The target is a Single Cache domain-containing protein from Bdellovibrionales, possibly just one domain of it.

Target sequence: MSFGAASALAANDNCTAAKKFAVCNDDVVKERVDWACALVEKKGKDALPEINSMRYECCGEPDYVWINDLQPKMVMHPIQPNLDGKDLADKKDPKGKPLFVAFVEAVTKTPSGDWVDYMWQKYGESDATPKKSWVKKCKVGKTKENWVVGSGTWK

Starting minibinder sequence: MTLEEEFALLQRLLMFLREDIRQNERLIEEAERKLRASAGSGDEAYREKVRENLENARANREINRQQLQQVLRDLEEVRRRMRAAQ

All structures and shifts in binding described here are a computer model's predictions, not measurements.

The first mutant is Glu6→Arg, early in the binder's first helix, where the glutamate has no steady contact with the target. The change is predicted to be beneficial and is kept. Arg6 makes no steady contact either, but the binder's hold on target Tyr123 is rearranged: Glu19 and Gln23 now pack against it and Asp20 hydrogen-bonds to it, while Asn24 and Leu27 let go of it. The charge reversal may act indirectly, though the contacts do not show how.

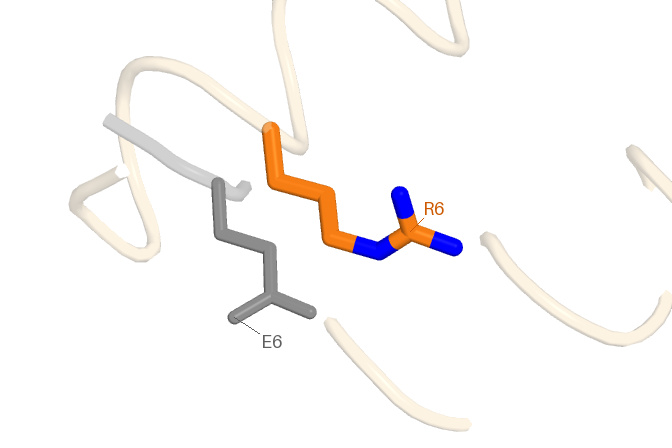
Glu6→Arg, with no target residue near enough to draw; in the close-ups, old side chains are gray, new ones orange and target residues blue. Here and below, any dashes link polar atoms that lie close in one sampled model; the text counts only contacts that most of the models share.

Met15→Thr, made on the Arg6 design, replaces another first-helix residue with no lasting target contact. Computed binding goes down sharply. Thr15 also stays clear of the target, so the contacts offer no explanation. Threonine branches at its β-carbon and suits a helix less well than methionine, which may matter here.

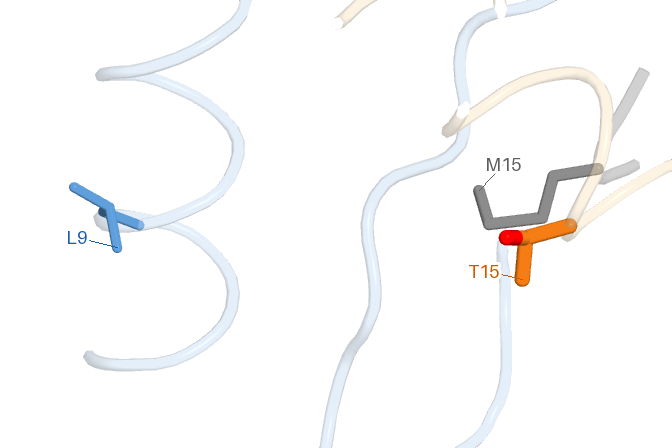
Met15→Thr, shown with the target's Leu9.

In the binder's second helix, Asn60→Tyr changes a residue that packs against the target's Gln80, Pro81 and Asn82 and hydrogen-bonds to both the backbone and side chain of Asn82. The mutant scores far below the best design so far, and the model cannot place it on the target with confidence. A small amide can donate and accept hydrogen bonds close to this loop, whereas a tyrosine ring probably neither fits nor reproduces them.

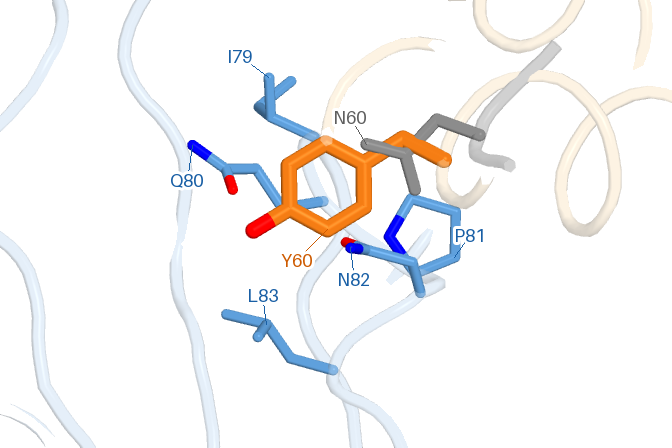
Asn60→Tyr overlaid on the earlier design's pose, with target residues Ile79 to Leu83.

Two turns along the same helix, Gln67→Trp alters a side chain that only grazes target Pro81. It is predicted to be strongly deleterious, and no reliable binding arrangement emerges. Aromatic rings often stack well on proline, but this edge of the interface may have no room for one so large.

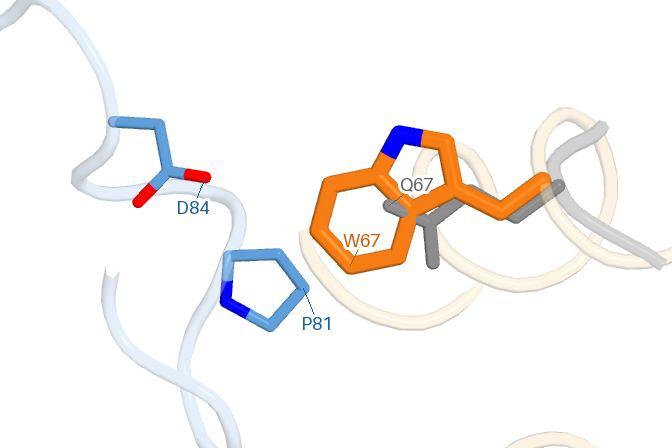
Gln67→Trp superimposed on the earlier pose, beside target Pro81 and Asp84.

Arg12→His returns to the first helix, where the arginine lightly brushes target Ser53. This mutant is inferior by the score. His12 has no steady contact, and the binder shifts: Leu9, Leu13 and Glu19 lose their packing on target Pro49, Ser53 and Tyr123, respectively. Asn24 and Leu27 return to target Tyr123, and Asn53 hydrogen-bonds to target Gln121. Arginine's long reach may help keep the early part of the helix seated.

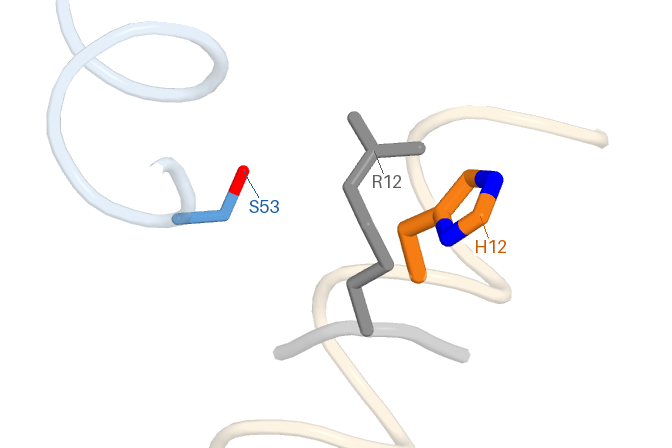
Arg12→His next to target Ser53.

Glu30→Pro replaces a first-helix residue that hydrogen-bonds to target Ser126. Computed binding falls steeply. Pro30 has no steady partner, and in the shifted pose the binder's Asn24, Leu27 and Asn60 take over target Tyr123 from Glu19, Asp20 and Gln23. Besides giving up the bond to the serine, proline lacks the backbone NH that a helix relies on, so it probably distorts this segment.

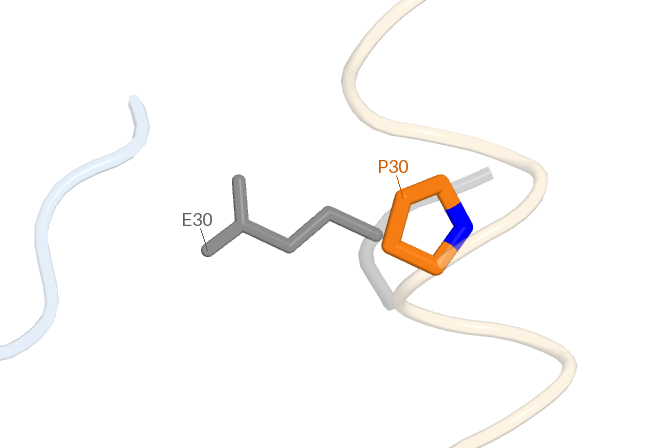
Glu30→Pro, with the old binder laid onto the new pose and no target residue close enough to show.

One turn earlier, Leu27→Thr changes a side chain that lies against the target's loop at Gly124, Glu125 and Ser126. The result is far inferior by the score, and the binder's placement becomes uncertain. Glycine leaves the loop backbone open for a nonpolar side chain to cover, and threonine is likely too short and polar for that job.

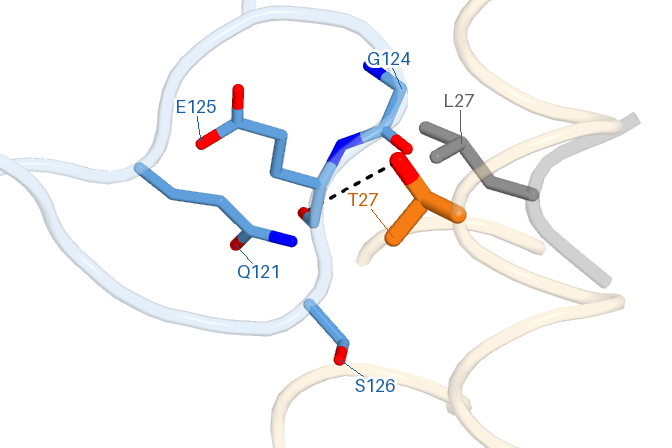
Leu27→Thr with the target's Gln121, Gly124, Glu125 and Ser126.

Asp20→Leu/Arg26→Lys combines two changes in the first helix. Asp20 hydrogen-bonds to target Tyr123, while Arg26 only skims target Gly124. Together they are predicted to be highly deleterious, leaving no trustworthy pose. Leucine's side chain cannot hydrogen-bond, which makes it a likelier culprit than the conservative lysine, but the two changes are not tested separately.

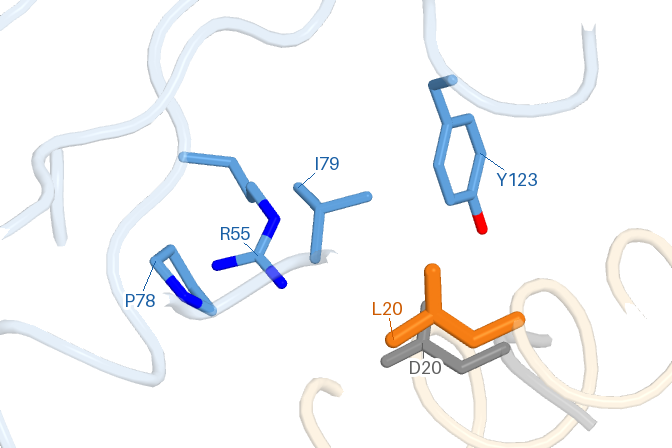
Asp20→Leu amid target Arg55, Pro78, Ile79 and Tyr123.

Gln23→Met/Asn60→Leu makes one change in each helix. Gln23 rests on target Tyr123, and Asn60 packs along target Gln80 to Asn82 while hydrogen-bonding to Asn82. The pair scores well below the best design so far, and the model settles on no convincing complex. Leucine is close to asparagine in size, so lost hydrogen bonding is a plausible cause, although Met23 could also contribute.

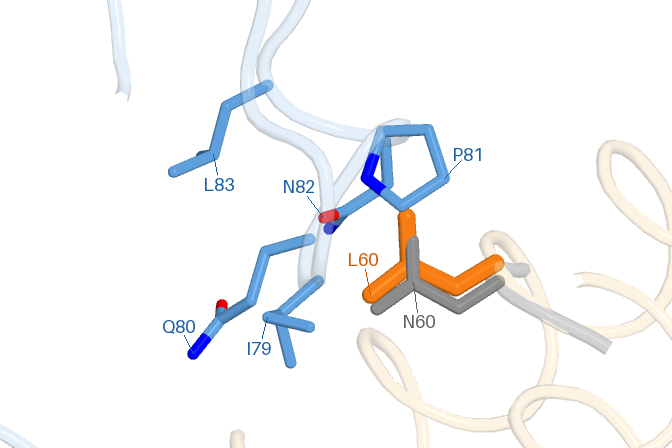
Asn60→Leu placed on the earlier pose, alongside target Ile79, Gln80, Pro81, Asn82 and Leu83.

Phe16→Asn swaps out a first-helix ring that packs against target Ser53 and Arg55. Computed binding goes up, and the best design so far now carries both Arg6 and Asn16. The asparagine hydrogen-bonds to the backbone of target Ser53. The binder also shifts, so that Asn24 and Leu27 engage target Tyr123 in place of Glu19, Asp20 and Gln23. A similar exchange accompanies the unfavorable Pro30, so the better explanation may be that a small amide suits this polar patch more than a bulky ring does.

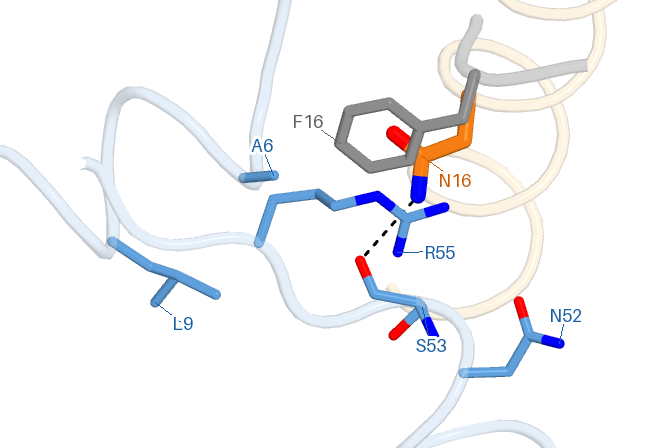
Phe16→Asn with the target's Ala6, Leu9, Asn52, Ser53 and Arg55.

On this new background, Asn24→Asp alters a first-helix residue that now packs on target Tyr123 and hydrogen-bonds to it. The mutant is markedly inferior by the score. The binder adopts a different pose, in which Asp24 merely brushes target Ser53. Aspartate keeps the shape of asparagine but loses its hydrogen-bond donor and adds a negative charge, and either difference could unsettle the earlier arrangement.

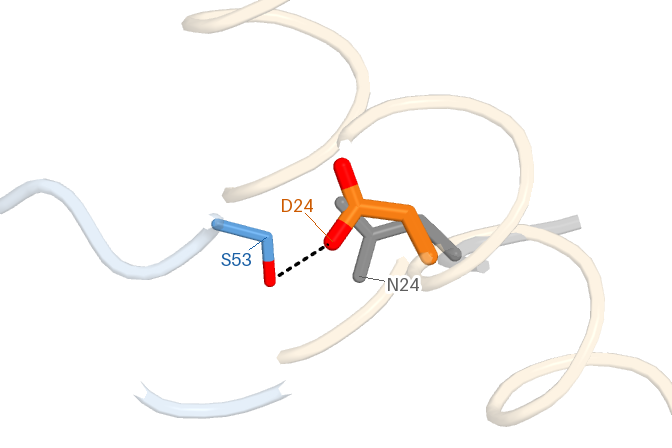
Asn24→Asp near target Ser53, with the old binder overlaid on the new pose.

Asn60→His revisits the second-helix residue on the target's Gln80 to Asn82 stretch, which in this design also hydrogen-bonds to target Tyr123. Computed binding drops a long way, and the model finds no dependable placement. Histidine can both donate and accept hydrogen bonds, so polarity alone seems insufficient. Taken with the tyrosine and leucine mutants, this suggests that the site needs the particular size and geometry of asparagine's amide.

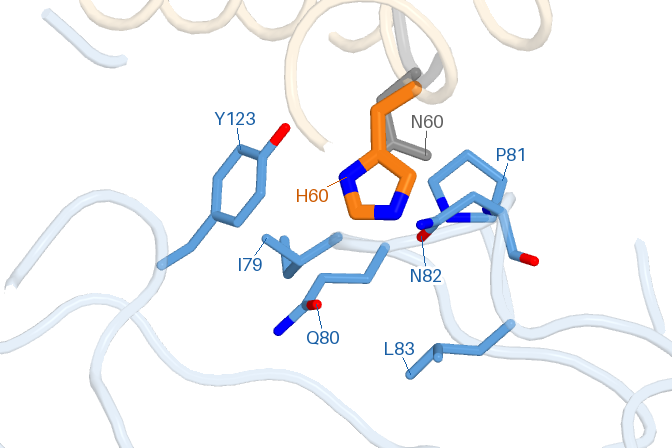
Asn60→His set on the earlier pose, with target Ile79 to Leu83 and Tyr123.

In Leu13→Val/Asn64→Ser, the first-helix leucine packs on target Ser53 and the second-helix asparagine has only a glancing contact with target Pro81. The combination is predicted to be very deleterious. Val13 hardly reaches the serine, and Ser64 has no steady contact. As the binder shifts, its Leu9 leaves target Pro49 and Glu50, and its Asn24 loses the hydrogen bond to target Tyr123. Shortening side chains on both helices may loosen the fit, but neither change can be singled out.

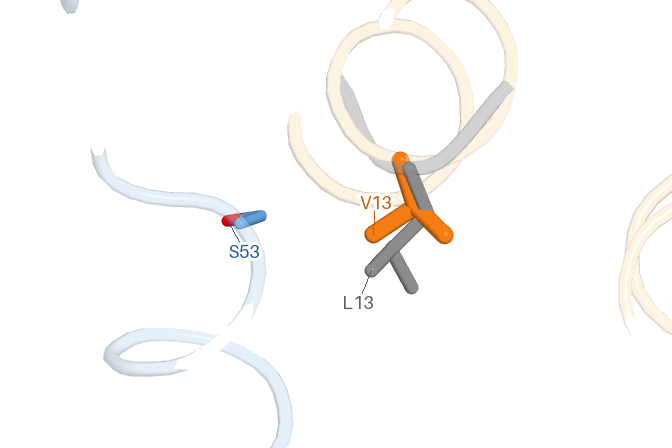
Leu13→Val beside target Ser53, with the old binder superimposed on the new pose.

Ala59→Glu changes a second-helix residue that just reaches target Asn82. The change is predicted to be neutral and is not carried forward, even though Glu59 forms a hydrogen bond to that asparagine. The bond may only repay the cost of ordering a flexible side chain and displacing water from it.

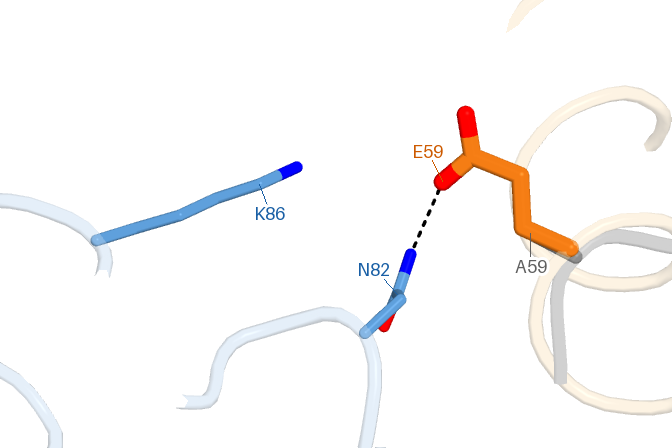
Ala59→Glu with target Asn82 and Lys86.

Leu9→Lys acts early in the first helix, where the leucine packs against Pro49 and Glu50 in a target helix. It scores far below the best design so far. The pose shifts, and Lys9 makes no steady contact, not even a salt bridge to target Glu50. This patch seems to reward nonpolar packing, whereas a charged lysine may prefer to stay in water.

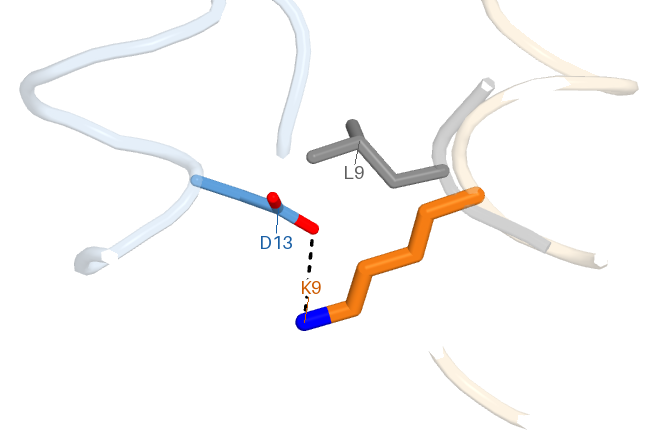
Leu9→Lys and target Asp13, with the old binder laid over the new pose.

Leu13→Thr/Asn53→His again involves both helices. The binder's Leu13 packs on target Ser53, and its Asn53 hydrogen-bonds to target Gln121. This mutant is superior by the score, and both changes are kept. Thr13 has only slight contact with target Ser53, while His53 packs on target Ser126 and hydrogen-bonds to its backbone. In the shifted pose, Asn16 packs on target Arg55, Asp20 forms a salt bridge with that arginine, and Glu19 returns to target Tyr123. Meanwhile Asn24 leaves the tyrosine, and Leu9 loses target Glu50. The histidine's hold on the loop and the salt bridge are plausible sources of the gain, but the credit cannot be divided between the two changes.

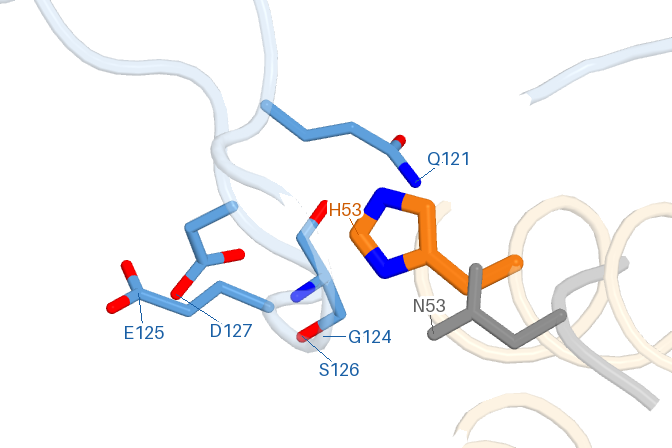
Asn53→His with target Gln121 and the loop from Gly124 to Asp127.

The best design overall is therefore Glu6→Arg/Leu13→Thr/Phe16→Asn/Asn53→His. It scores far above the starting design, and its interface is predicted with confidence.

Final sequence: MTLEERFALLQRTLMNLREDIRQNERLIEEAERKLRASAGSGDEAYREKVREHLENARANREINRQQLQQVLRDLEEVRRRMRAAQ

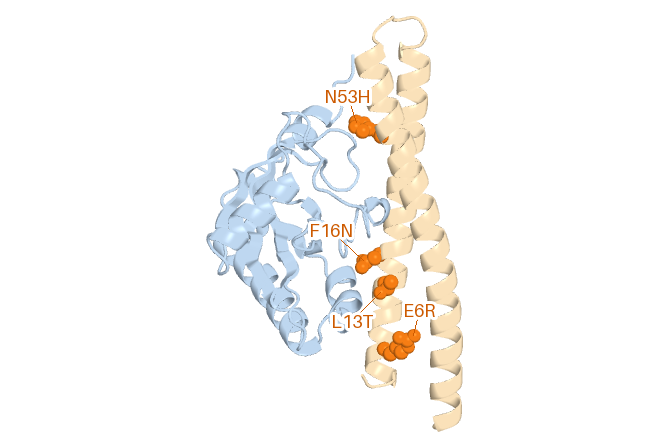
The whole final complex, with the target in pale blue, the binder in pale orange and the side chains that differ from the start as orange spheres.

For this target, the predictions favor a largely polar interface supported by a few nonpolar contacts. On the binder's first helix, they favor leucine at position 9 against target Pro49, and leucine at 27 against target Gly124 and Glu125. Between them, a long arginine at 12 and a small amide at 16 hydrogen-bond to target Ser53. Asp20 pairs with target Arg55 and joins Glu19 and Gln23 around target Tyr123. Arginine is preferred to glutamate at 6, despite making no steady contact.

On the second helix, the clearest preference is asparagine at 60, bonded to target Gln80 and Asn82 and flanked by Asn56 and Ile63. Histidine at 53, tested only with threonine at 13, meets target Ser126, and Lys49 forms a salt bridge with target Asp127.

The predictions argue against rings at 60, tryptophan at 67, lysine at 9, aspartate at 24, threonine at 15 or 27, and proline at 30. Nonpolar replacements at 20, 23 and 60 also look unpromising, though they are tested only in pairs of changes.